Substitutions in a minibinder against a TetR family regulator

The target was a TetR family transcriptional regulator from Micrococcales, possibly a single domain of it: MTEGAGMRRLGREGLLKESLSALAENSQASMLEIASAIGVGRTTLYRHFGDREALVAEVARLGARMFGRAVLDARPEAGTGLEAVERMCERLFALPEVLTLMFADDPIVTDDAFAEAAPDGSDDDVLEWVIARGQADGSITEEVPVTWAAMYVFLTIGSGHLFGLSEDSAEPERRRRALELTIRAVRKTLAAD

The starting design was a 63-residue minibinder: PFFFRFRRLSDEELESFLQAFFNSFSDDDDDEEKEFYKFAFKVFSPFNSDRARRILDRFLNRR

Structure prediction before any mutation:
């Protein structure tokens, strides 16, 4: 029950997670390049996923699920709404590969992936719900619409992620600074004072 | 909705987001602040008008 010499043995979910990492490193990777990065045979990927397009679609759905779980793990009901937004930023910054696949020039984790990962649309509303709660509890300014604030947070996370991903700063310090700048921008714009 | 990579931003929305970014960093000429704004533009770029690009260029090229 072992693959050829020097190859890893992974279940389908392990193959998918490793494929996500490979595509975050190179979104244009061929099935051969993905298999090589994982340490499995190309035939193994074809057997489990059919073709590259199907694998990429599965990776996109996995990325969307990981994002949604991080948002929920931030405990959106706890504390003030602004504190919940800050925890979301922290949790999402722990998923650099997912953010890379979302904010690339030709993204793999797209709106279609989010729709497929949560067909009832439940994940779409969490950030807006948290912002509305923060406006009600006095932590988030009421001077902007909820939809504007949600968009601002999302785009600021993307900006911070790309700042932190810069090759000039492959150090953990740059990513910590990227998160600090992201939270600073969110607080400066959205906090009620 | 907030994952709207295919949604087109209005010029008004883009200008308001860019203004909020600039306000967030207190006008210091910090290299990190300048780099942060470059990535803000990159995130918005597929949806941007020529006017938004000029606004961003103005703030990045202060002399």
């Amino acid at each position: 029950m072992t693959e050829g010499a020097g190859m890893r043995r992974l279940g389908r979910e392990g193959l998918l997670k490793e494929s996500l990492s490979a595509l975050a490193e190179n979104s244009q990777a061929s099935m051969l390049e993905i298999a090589s990065a994982i340490g499995v045979g190309r035939t193994t990927l074809y057997r489990h996923f059919g073709d590259r397009e199907a694998l990429v679609a599965e990776v996109a759905r996995l990325g969307a699920r990981m994002f949604g779980r991080a948002v929920l793990d931030a405990r959106p009901e706890a504390g003030t709404g602004l504190e919940a937004v800050e925890r979301m930023c922290e949790r999402l910054f722990a998923l650099p590969e997912v953010l890379t696949l979302m904010f690339a020039d030709d993204p793999i984790v797209t709106d279609d992936a989010f729709a497929e990962a949560a067909p009832d649309g439940s994940d779409d509303d969490v950030l807006e719900w948290v912002i509305a709660r923060g406006q009600a509890d006095g932590s988030i300014t009421e001077e902007v619409p909820v939809t504007w604030a949600a968009m601002y947070v999302f785009l600021t996370i993307g900006s911070g992620h790309l700042f932190g991903l810069s090759e000039d700063s492959a150090e953990p310090e740059r990513r910590r600074r990227a998160l600090e700048l992201t939270i600073r921008a969110v607080r400066k714009t959205l906090a009620a004072d | 909705p907030f994952f709207f990579r295919f949604r087109r931003l209005s010029d008004e929305e883009l200008e308001s987001f860019l203004q909020a970014f600039f306000n967030s960093f207190s006008d210091d000429d910090d290299d990190e602040e300048k780099e942060f704004y470059k990535f803000a533009f990159k995130v918005f770029s597929p949806f941007n008008s020529d006017r938004a690009r000029r606004i961003l260029d103005r703030f990045l090229n202060r002399r």

The site was a largely hydrophobic, helical surface running from target W148 to F163, bordered by the basic R174, R177, R184 and K188, with the acidic D111 near the binder's N-terminus. The binder's second and third helices covered most of it. Below, residues numbered above 100 belong to the target and all others to the binder.

All structures and binding changes here were computed from modelled interfaces, not measured. Each variant was built on and compared with the baseline, the best design up to that point.

The first variant combined F4L, F25L and F44I, and predicted binding was about the same. In helix 2, L25 gave up the phenylalanine's contacts with target L181 and R184, while I44 still rested against L155 and L4 made a backbone hydrogen bond to D111. New salt bridges from binder D30 and E33 may have offset the loss.

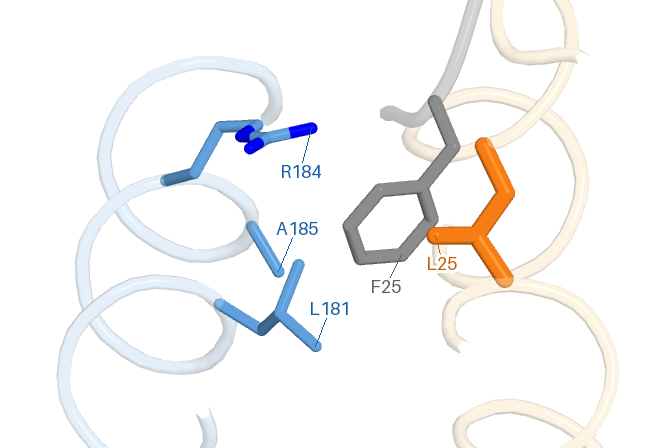
F25L beside target L181, R184 and A185, with the old side chain in gray, the new one in orange and target residues in blue. Dashes in these pictures mark polar contacts in a single prediction; only those that persist from model to model count as bonds in the text.

F2M with S26D also left predicted binding level. Near the N-terminus, position 2 moved from target F154 to T147 and M151, exchanging one hydrophobic contact for others. Position 26 had only grazed R184 and now drifted free.

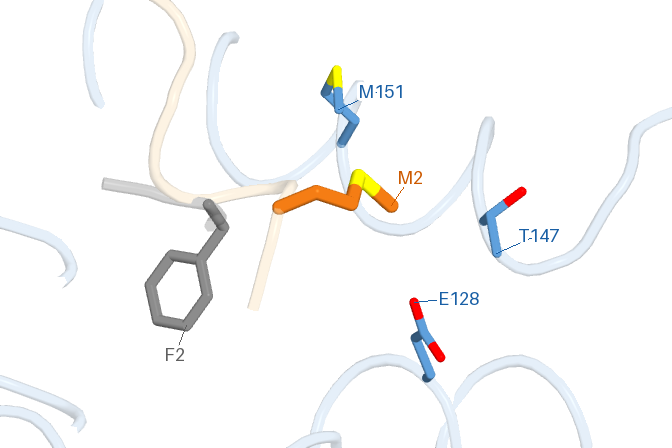
F2M with target E128, T147 and M151, the old binder laid onto the new pose.

S24D and F39A together made no real difference to predicted binding. Serine 24 had hydrogen-bonded to target Y152, T189 and R184, whereas aspartate only leaned on K188. In helix 3, alanine 39 kept F163 but lost S159, L162 and S166. Neither original side chain appeared indispensable.

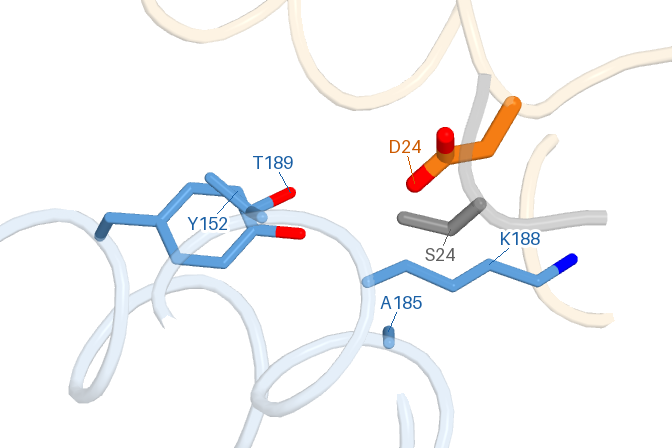
S24D among target Y152, A185, K188 and T189.

F6H alone yielded a comparable predicted binder. This helix 1 position had no stable contact as phenylalanine and merely brushed target D111 as histidine, so little was at stake.

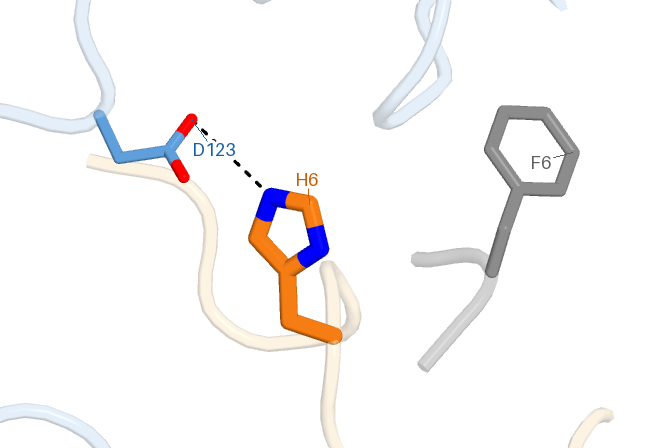
F6H near target D123, the old binder laid onto the new pose.

The variant carrying S16A, S24R and E32R was a poorer predicted binder. Its placement was too uncertain to read contacts from, so any explanation is tentative. Alanine could not reproduce the S16 side-chain hydrogen bonding available near target W148, and both arginines brought positive charge to a basic rim, one replacing the salt bridge from E32 to R177.

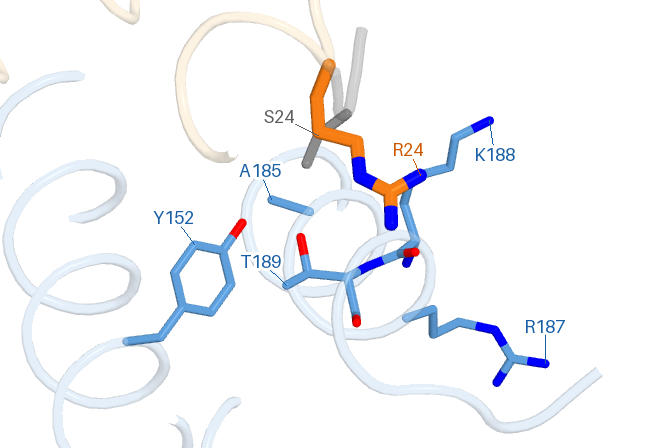
S24R with target Y152, A185, R187, K188 and T189, the variant laid onto the earlier design's pose.

With F4L, R5V and F25L, predicted binding held steady. V5 found target M151, and L4 again bonded to D111 through its backbone. L25 once more let go of L181 and R184, so the gains and losses may have cancelled.

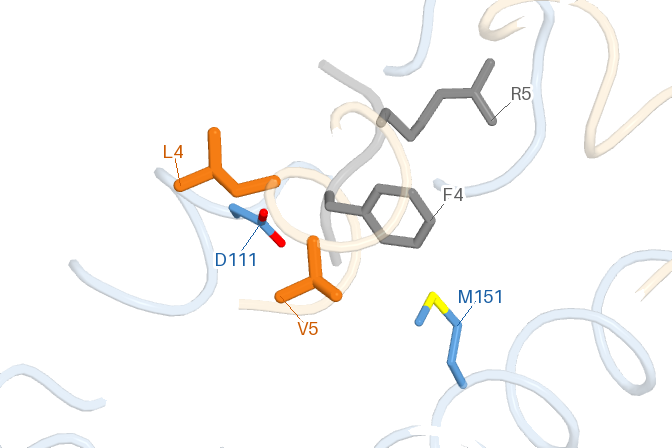
R5V and F4L with target D111 and M151, the old binder laid onto the new pose.

S24V plus E33D was predicted to boost binding. Valine shed the serine's hydrogen bonds but stayed against target A185 and K188, a spot that plausibly suits a small nonpolar group. In helix 3, E33 had lacked a lasting partner, but the shorter D33 formed salt bridges with R177 and R184 and touched L181. Binder D28 also paired with R184. Either substitution could have been responsible, and both entered the baseline.

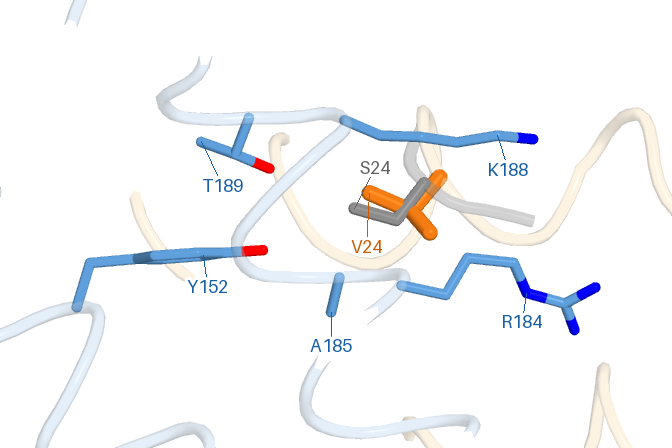
S24V among target Y152, R184, A185, K188 and T189.

Next came F2N, D28W and F36M, with no appreciable change in predicted binding. N2 largely withdrew from target D111, M151 and F154, and the loop residue W28 traded a salt bridge for packing against L181, R184 and A185. M36 preserved the phenylalanine's contacts with S159, G160, F163 and L181, suggesting that a long hydrophobic side chain could stand in for the ring.

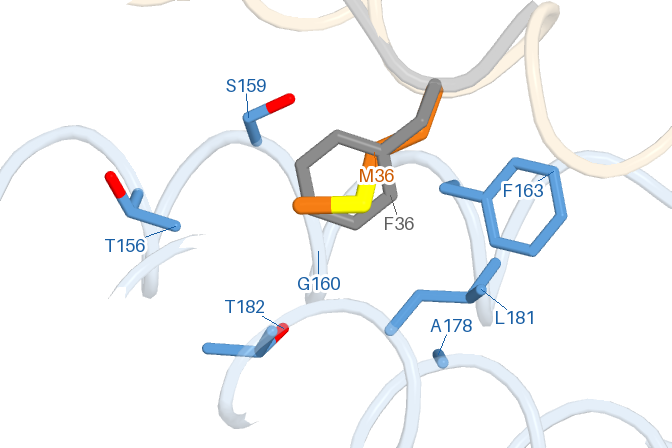
F36M with target T156, S159, G160, F163, A178, L181 and T182.

D28E and F47N produced an equivalent predicted binder. The longer glutamate lost the salt bridge to target R184, which was apparently dispensable. Position 47 made no consistent contact in either form.

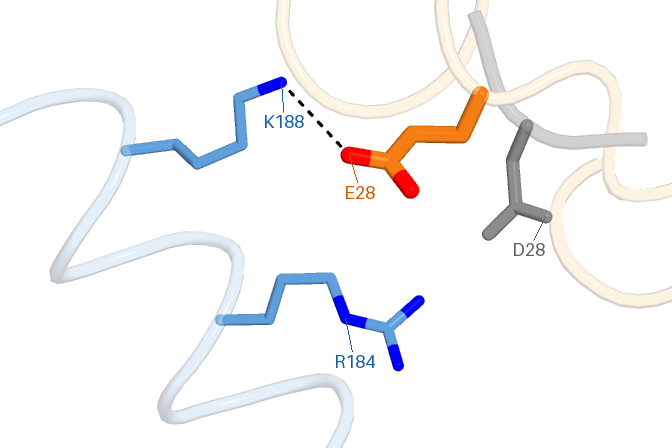
D28E near target R184 and K188.

Predicted binding scarcely moved with F21L, D33T and F47L. Leucine 21 met the same target residues as phenylalanine, Y152, L155 and T156, and position 47 stayed out of contact. T33 lost both salt bridges, a caution against crediting them alone for the earlier gain.

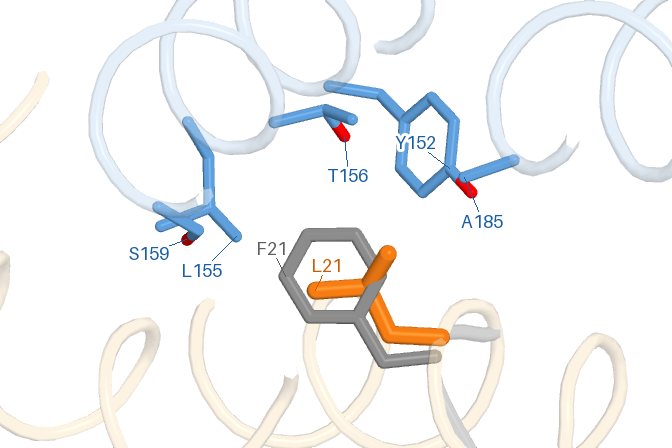
F21L against target Y152, L155, T156, S159 and A185.

F2I, F17I and A20R were likewise neutral for predicted binding. I2 retained only target F154. In helix 2, I17 kept W148 and Y152 but lost M151 and L155, while R20 kept the alanine's partners and extended to T189, possibly compensating.

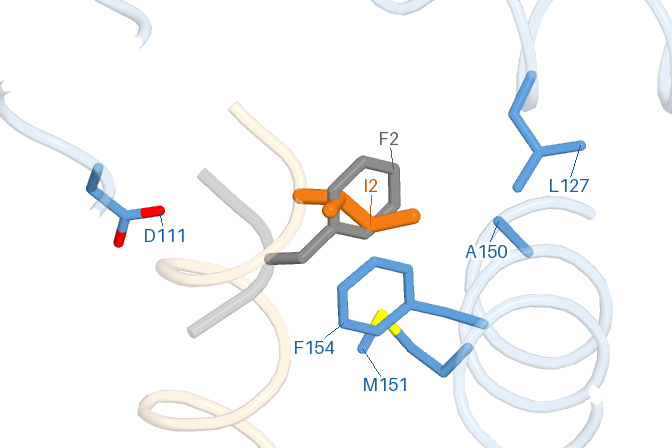
F2I with target D111, L127, A150, M151 and F154.

Pairing S16L with F17V was predicted to diminish binding. L16 replaced a hydrogen bond to target W148 with nonpolar contact, and V17 no longer reached M151 or Y152. Valine was probably too short for this hydrophobic patch, though the lost hydrogen bond may also have mattered.

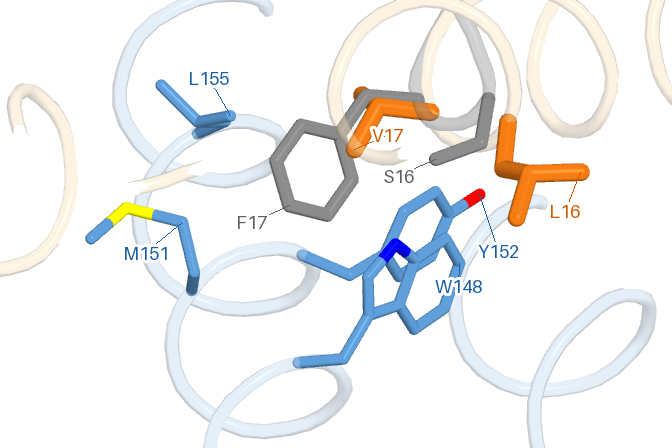
F17V and S16L with target W148, M151, Y152 and L155.

P46M on its own gave a better predicted binder. Proline had sat against target D105, whereas methionine reached F103, A104 and L162. The longer, flexible side chain likely extended the hydrophobic interface, and removing a proline may also have steadied helix 3. M46 joined the baseline.

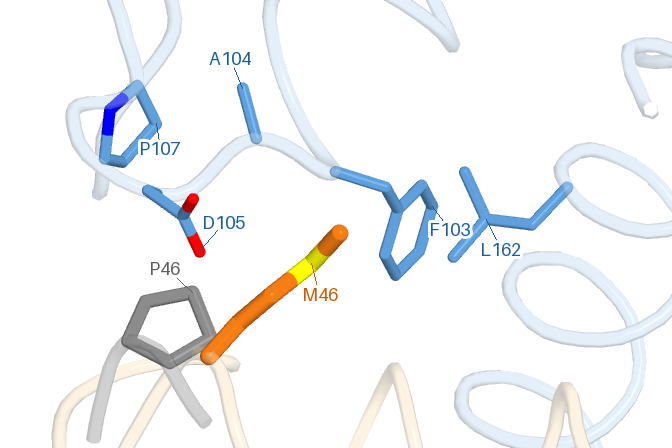
P46M with target F103, A104, D105, P107 and L162.

F17R, F36M and A40G made a much poorer predicted binder. R17 placed a charge against target W148 and M151 and lost Y152 and L155, and nearby helix 2 contacts loosened. M36 kept its partners and had been tolerated before, so suspicion fell mainly on the arginine. G40 gained a backbone hydrogen bond to S159, but glycine could also have weakened helix 3.

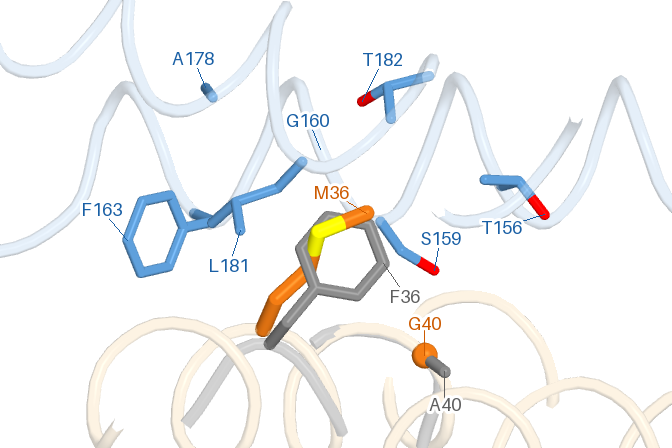
F36M and A40G with target T156, S159, G160, F163, A178, L181 and T182.

Combining F17L, E32D and D57S was predicted to boost binding. Leucine kept all the phenylalanine's partners, target W148, M151, Y152 and L155, unlike the other replacements tried there. D32 stayed against F163 and switched its salt bridge from R174, its partner in the baseline, to R177. Position 57, in helix 4, remained off the interface. Binder R5 and L9 gained contacts as F3 lost some. No single substitution could be credited, and all three were carried forward.

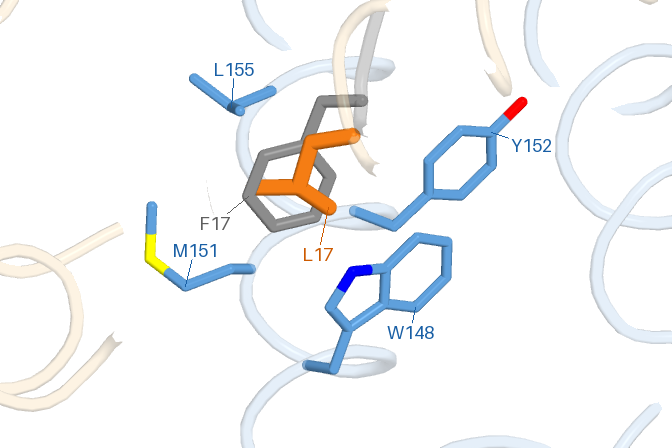
F17L against target W148, M151, Y152 and L155.

F4E with F36V resulted in a poorer predicted binder. E4 kept the backbone hydrogen bond to target D111 but set one negative charge beside another. V36 held only F163 and L181, losing T156, S159, G160 and T182. Both repulsion and an underfilled pocket were plausible causes, and the baseline stood.

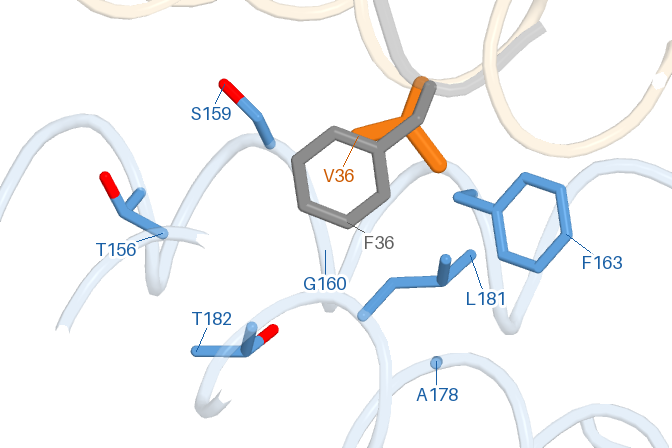
F36V with target T156, S159, G160, F163, A178, L181 and T182.

The best design carried F17L, S24V, E32D, E33D, P46M and D57S. It was a far better predicted binder than the start, with a confidently modelled interface.

Its sequence was: PFFFRFRRLSDEELESLLQAFFNVFSDDDDDDDKEFYKFAFKVFSMFNSDRARRILSRFLNRR

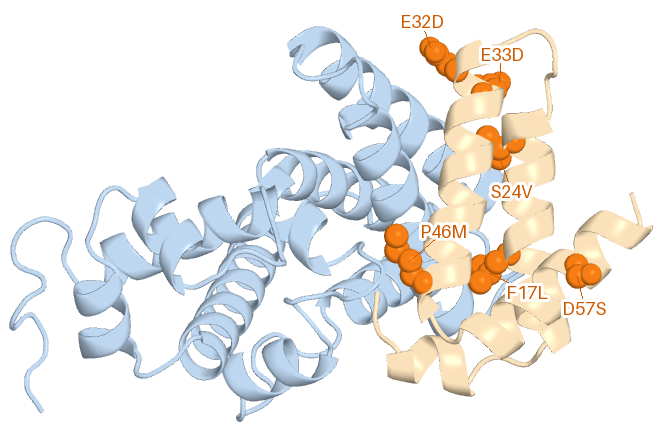
The final complex, with the target in pale blue, the binder in pale orange and side chains that differ from the start as orange spheres.

For this target, the predictions favored a continuous hydrophobic face. That meant leucine at binder position 17 against target W148, M151, Y152 and L155, phenylalanine or leucine at 21, and a large nonpolar residue at 36 between S159, F163 and L181. Methionine at 46, the only gain traced to a single substitution, extended this face to F103 and A104. Around it, the preferred design had serine at 16 bonding to W148, a small nonpolar residue at 24, and acidic residues at 32, 33 and 35 facing R177, R184 and R174, although individual salt bridges could be spared.

The changes to avoid, each seen only alongside others, were arginine at 17, valine at 17 or 36, loss of serine 16, glycine at 40, added positive charge at 24 and 32, and negative charge at 4 beside target D111.